# Substitutions in a minibinder against a hemerythrin-like protein

The target is a hemerythrin-like domain-containing protein from Alphaproteobacteria.

Target sequence: MPCIILLLQTQHSRLFEAAQTLTHAAGAGSETWPGDLYAFRHLLIRHDRMERDVFQRLDVSTDDGLSRVFDDVLASQPGLDASAVAAAARRMSRIIEVHADAQETDLFPDLIESYRDSLRHQLGDHYARIPADQIELGEPAGA

Starting binder sequence: MFEEALELVKEAKELIEKKIEGKDQENFLGYLFLFFIIFKHEYENSESFDEKEAKDYLDFLKELIKALEEGESDEKINKIMKDYFKKITQ

All structures and outcomes here are computed predictions, and none has been tested at the bench.

1. Changing the binder's K to V at position 13 and E to M at position 44 is predicted to be advantageous. K13, on the first helix, lies against target I135 and L137, while V13 has no stable partner. Neither residue at position 44 has one either, so the contacts don't explain the gain, and neither substitution can take sole credit. This mutant becomes the current lead.

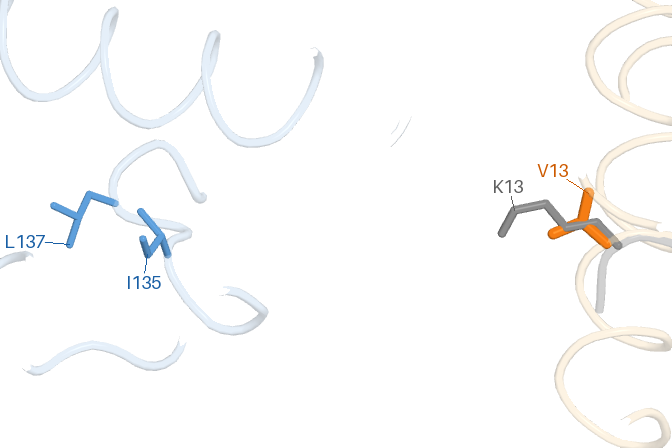
K to V at position 13 near target I135 and L137, with the old side chain gray, the new one orange and target residues blue. The close-ups each come from a single predicted structure, whose polar contacts are dashed; the description keeps to bonds found in a majority of the models.

2. I to Y at position 37 comes out far behind in the prediction. On the binder's second helix, I37 rests against target D71 and A75. Tyrosine hydrogen bonds to their backbones and also reaches L74 and L80, but binder N27 loses target P34. The larger ring may shift the helix at the expense of packing elsewhere.

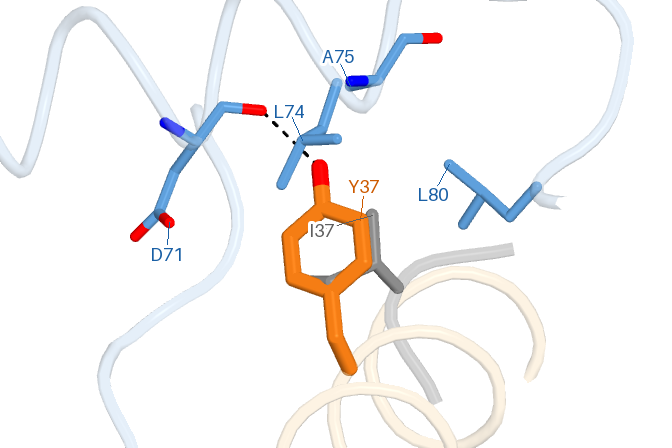
I to Y at position 37, with target D71, L74, A75 and L80.

3. E to K at position 26 with L to T at position 29 is predicted to be severely damaging. Both original residues, on the second helix, lean on target Y38, and the mutant cannot be placed reliably on the target. The charge reversal, the loss of leucine's nonpolar bulk, or both could be responsible.

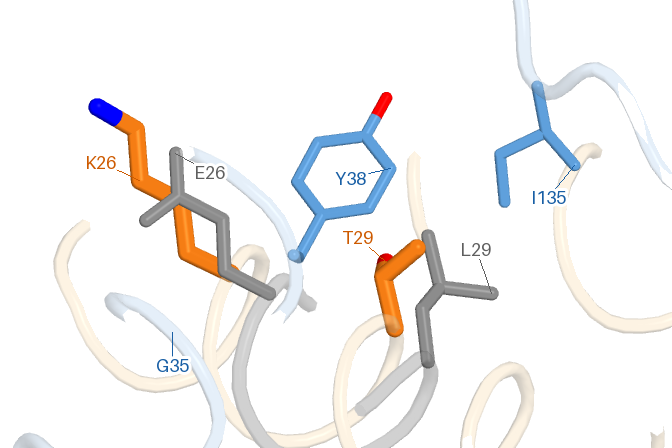
E to K at position 26 and L to T at position 29, with target G35, Y38 and I135.

4. L to V at position 29 underperforms heavily in silico. Leucine sits against target Y38, whereas the valine mutant has no dependable binding arrangement. Being hydrophobic is apparently insufficient here: valine is shorter and branches near the backbone, so it may fail to reach the ring.

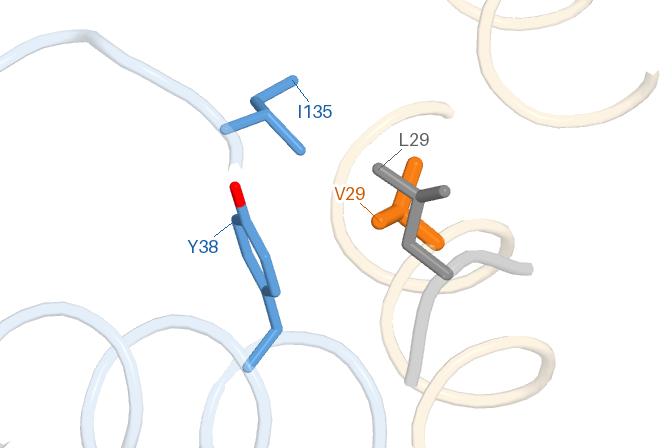
L to V at position 29, beside target Y38 and I135.

5. L to M at position 34 is predicted to be very harmful. In the middle of the second helix, leucine contacts target W33 and V85. Methionine keeps W33 but trades V85 for L80. This nonpolar patch seems to suit leucine's branched shape better than a flexible, unbranched chain.

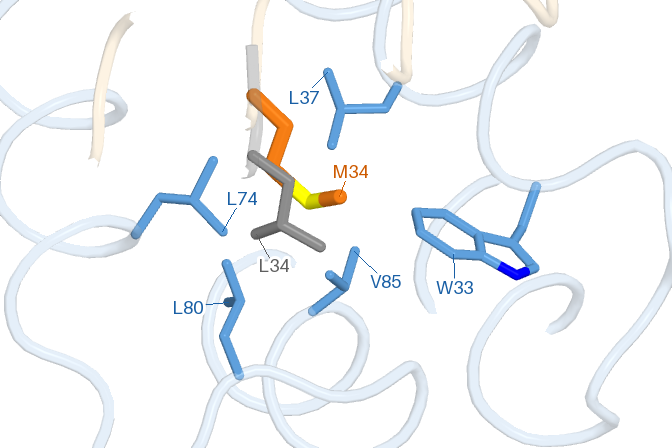
L to M at position 34, among target W33, L37, L74, L80 and V85.

6. I to V at position 37 falls far behind the current lead in the prediction. Isoleucine's packing against target D71 and A75 dwindles to a graze of those residues and L74, and binder K23 loses target T32. Valine, just one carbon smaller, probably underfills a site that tyrosine overfills.

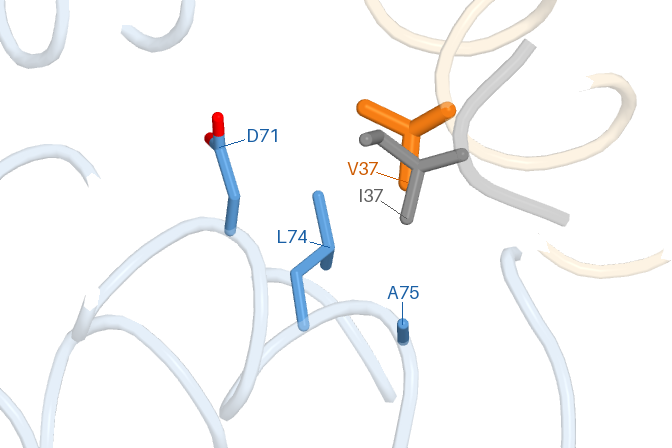
I to V at position 37, with target D71, L74 and A75.

7. Y to W at position 31 is predicted to be strongly damaging. Either ring at this second-helix position lies against target W33 and P34, so the contacts offer no explanation. Tryptophan's larger size or the missing hydroxyl might matter.

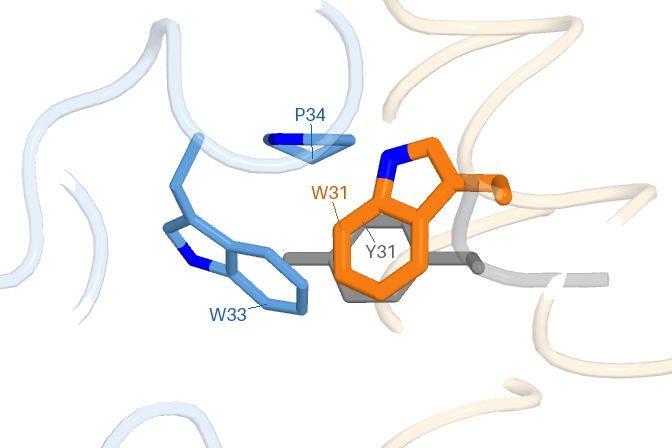
Y to W at position 31, beside target W33 and P34.

8. L to E at position 34 underperforms by a wide margin in silico. Leucine's partners, target W33 and V85, are hydrophobic, and glutamate yields no convincing complex. The likely cause is the cost of burying a charge against them.

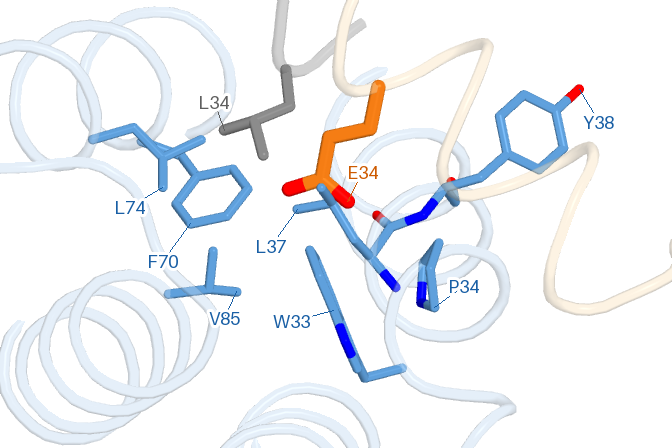
L to E at position 34, overlaid on the earlier design's pose, with target residues including W33, L74 and V85.

9. N to Y at position 27 is predicted to be highly damaging. Early in the second helix, asparagine hydrogen bonds to the backbone of target E31 and G35 and touches P34. Tyrosine retains only P34, and binder K23 loses target T32. The small amide seems to provide an anchor that the ring cannot reproduce.

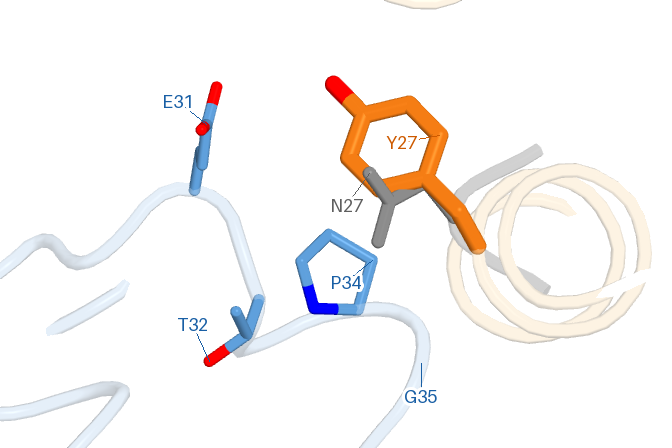
N to Y at position 27, with target E31, T32, P34 and G35.

10. F to R at position 85 comes out far behind in the prediction. From the fourth helix, phenylalanine covers target W33, L80 and D81, while arginine only brushes W33 and L80. Binder I38 gains target A75, and binder F33 loses target R41. Despite the acidic D81 nearby, the site appears to prefer a nonpolar ring to a positive charge.

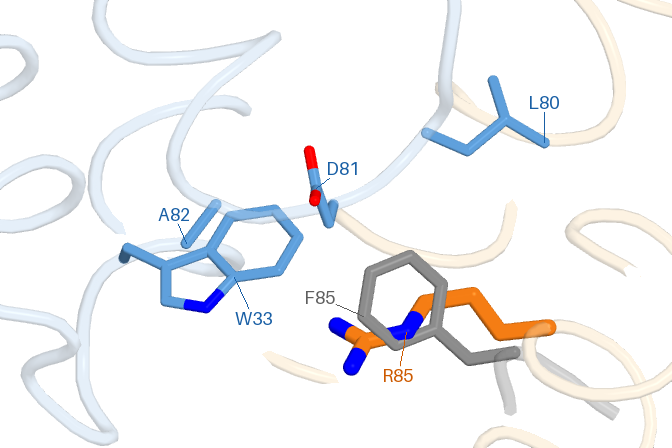
F to R at position 85, with target W33, L80, D81 and A82.

11. T to S at position 89 outperforms the current lead in silico. At the end of the fourth helix, threonine rests against target L80, whereas serine hydrogen bonds to that residue's backbone. Dropping the methyl group may let the hydroxyl approach at a better angle. The substitution is carried forward.

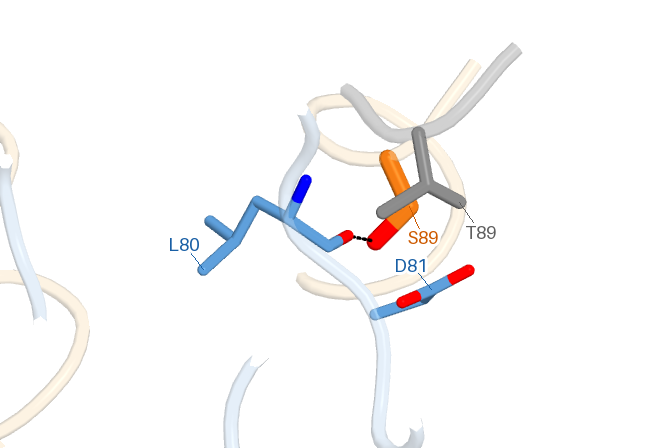
T to S at position 89, beside target L80 and D81.

12. V to I at position 13 is predicted to be tolerated, with essentially no change. The longer side chain reaches target I135 and L137, where valine has no persistent contact. That added packing brings no evident benefit, and the current lead keeps valine.

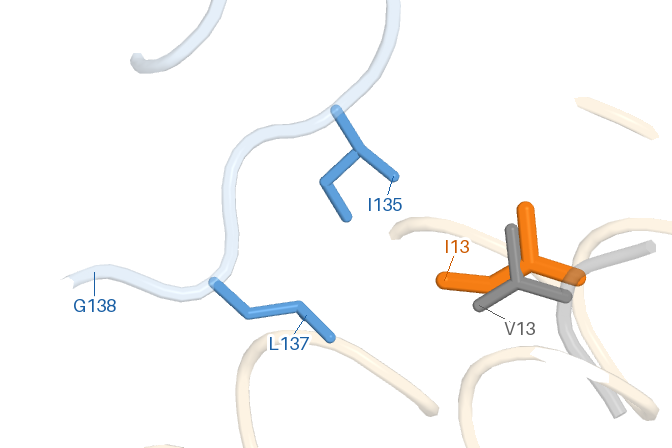
V to I at position 13, with target I135, L137 and G138.

13. Y to L at position 31 with I to M at position 37 is predicted to be harmful. Leucine keeps target P34 but gives up W33, while methionine touches target D71 as isoleucine does. Binder L34 also loses target L74, binder K82 its salt bridge to target E31, and binder S89 its hydrogen bond. Losing the aromatic ring is a plausible cause, though the two substitutions cannot be separated.

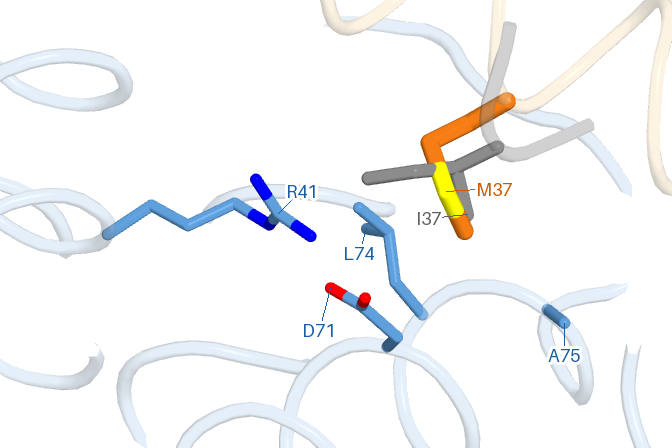
I to M at position 37, with target R41, D71, L74 and A75.

14. Y to I at position 31 underperforms drastically in silico. Tyrosine spans target W33 and P34, and with isoleucine the binder's placement becomes uncertain. A flat ring probably suits those partners, although the tryptophan mutant suggests that not every aromatic will do.

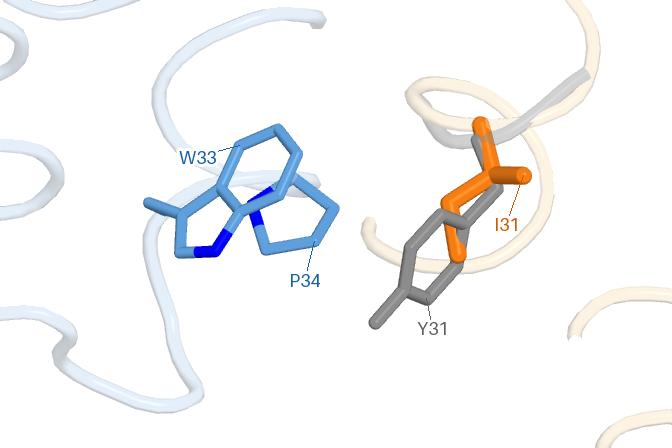
Y to I at position 31, beside target W33 and P34.

15. F to I at position 33 comes out ahead in the prediction. In the current lead, this second-helix phenylalanine contacts only target Y38. Isoleucine keeps Y38 and adds L37, R41 and I135, perhaps because a compact, branched side chain settles more easily between the target's helix and loop. This mutant becomes the current lead.

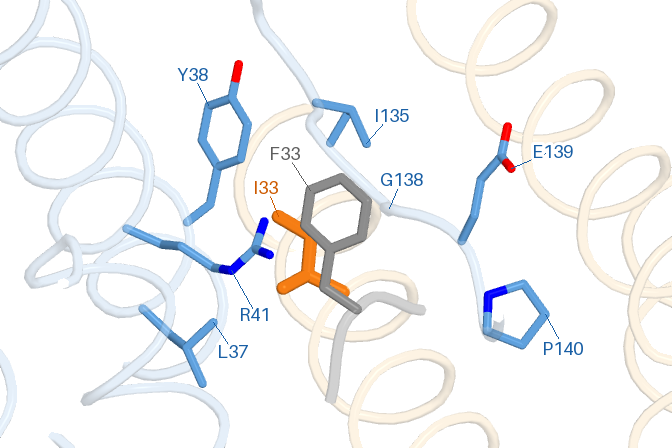
F to I at position 33, with target residues including L37, Y38, R41 and I135.

16. L to V at position 6 is predicted to be harmless, but no improvement. Leucine on the first helix lies against target L137, which valine scarcely reaches. This loop contact seems to contribute little, and leucine stays.

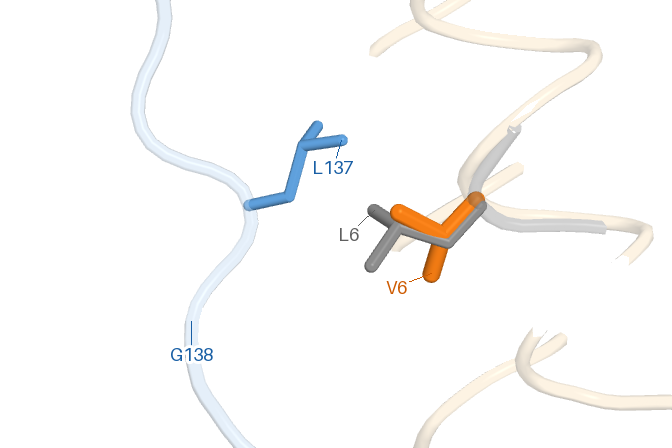
L to V at position 6, beside target L137 and G138.

17. E to K at position 26 comes out about level in the prediction and is not kept. Both residues contact target Y38, presumably through their hydrocarbon stems regardless of charge. Together with mutant 4, this points to position 29 as the trouble in mutant 3, though the current lead has changed since then.

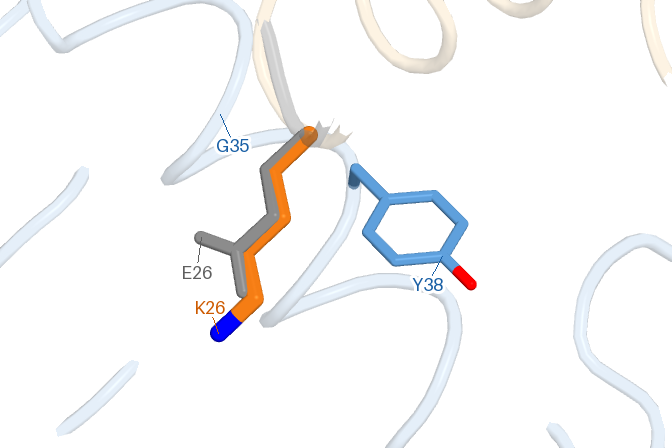
E to K at position 26, with target G35 and Y38.

18. S to L at position 89 is predicted to be severely damaging. Serine hydrogen bonds to the backbone of target L80, which a leucine side chain cannot do, and no reliable complex emerges. The added bulk may also crowd that loop.

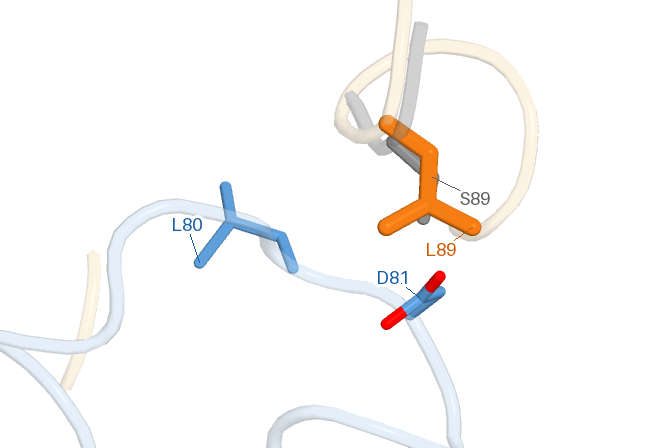
S to L at position 89, overlaid on the earlier design's pose, with target L80 and D81.

The best design overall is mutant 15, which carries K to V at position 13, F to I at position 33, E to M at position 44 and T to S at position 89. It far outperforms the starting binder in silico, and its interface is predicted with confidence.

Final binder sequence: MFEEALELVKEAVELIEKKIEGKDQENFLGYLILFFIIFKHEYMNSESFDEKEAKDYLDFLKELIKALEEGESDEKINKIMKDYFKKISQ

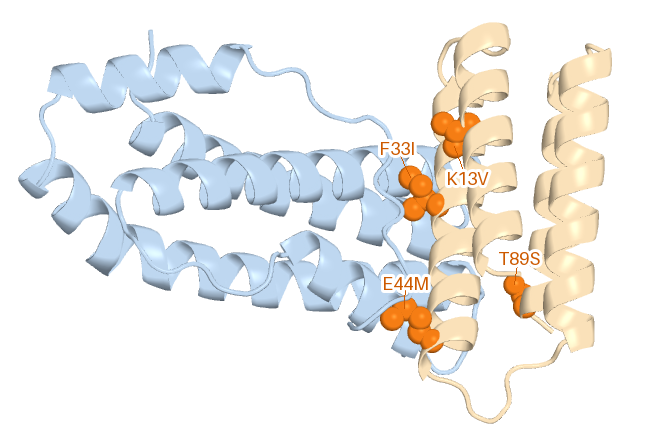
The final complex, with the target pale blue, the binder pale orange and side chains that differ from the start as orange spheres.

The predictions favor a closely fitted, mostly nonpolar second helix. They prefer leucine at binder position 29 against target Y38, tyrosine at 31 against W33 and P34, isoleucine at 33 among L37, Y38, R41 and I135, leucine at 34 against W33 and L74, and isoleucine at 37 beside R41 and D71. On the fourth helix, they favor phenylalanine at 85 against target W33 and L80. Small polar side chains, binder N27 and S89, complete the modelled interface by hydrogen bonding to the target's backbone.

Binder positions 6, 13 and 26 look more forgiving of the substitutions tried. Elsewhere, the predictions argue against charge at 34 or 85, bulk at 27 or 89, shorter side chains at 29 or 37, and larger rings at 31 or 37. Even a conservative change such as methionine at 34 is disfavored, so side-chain shape appears to matter alongside hydrophobicity.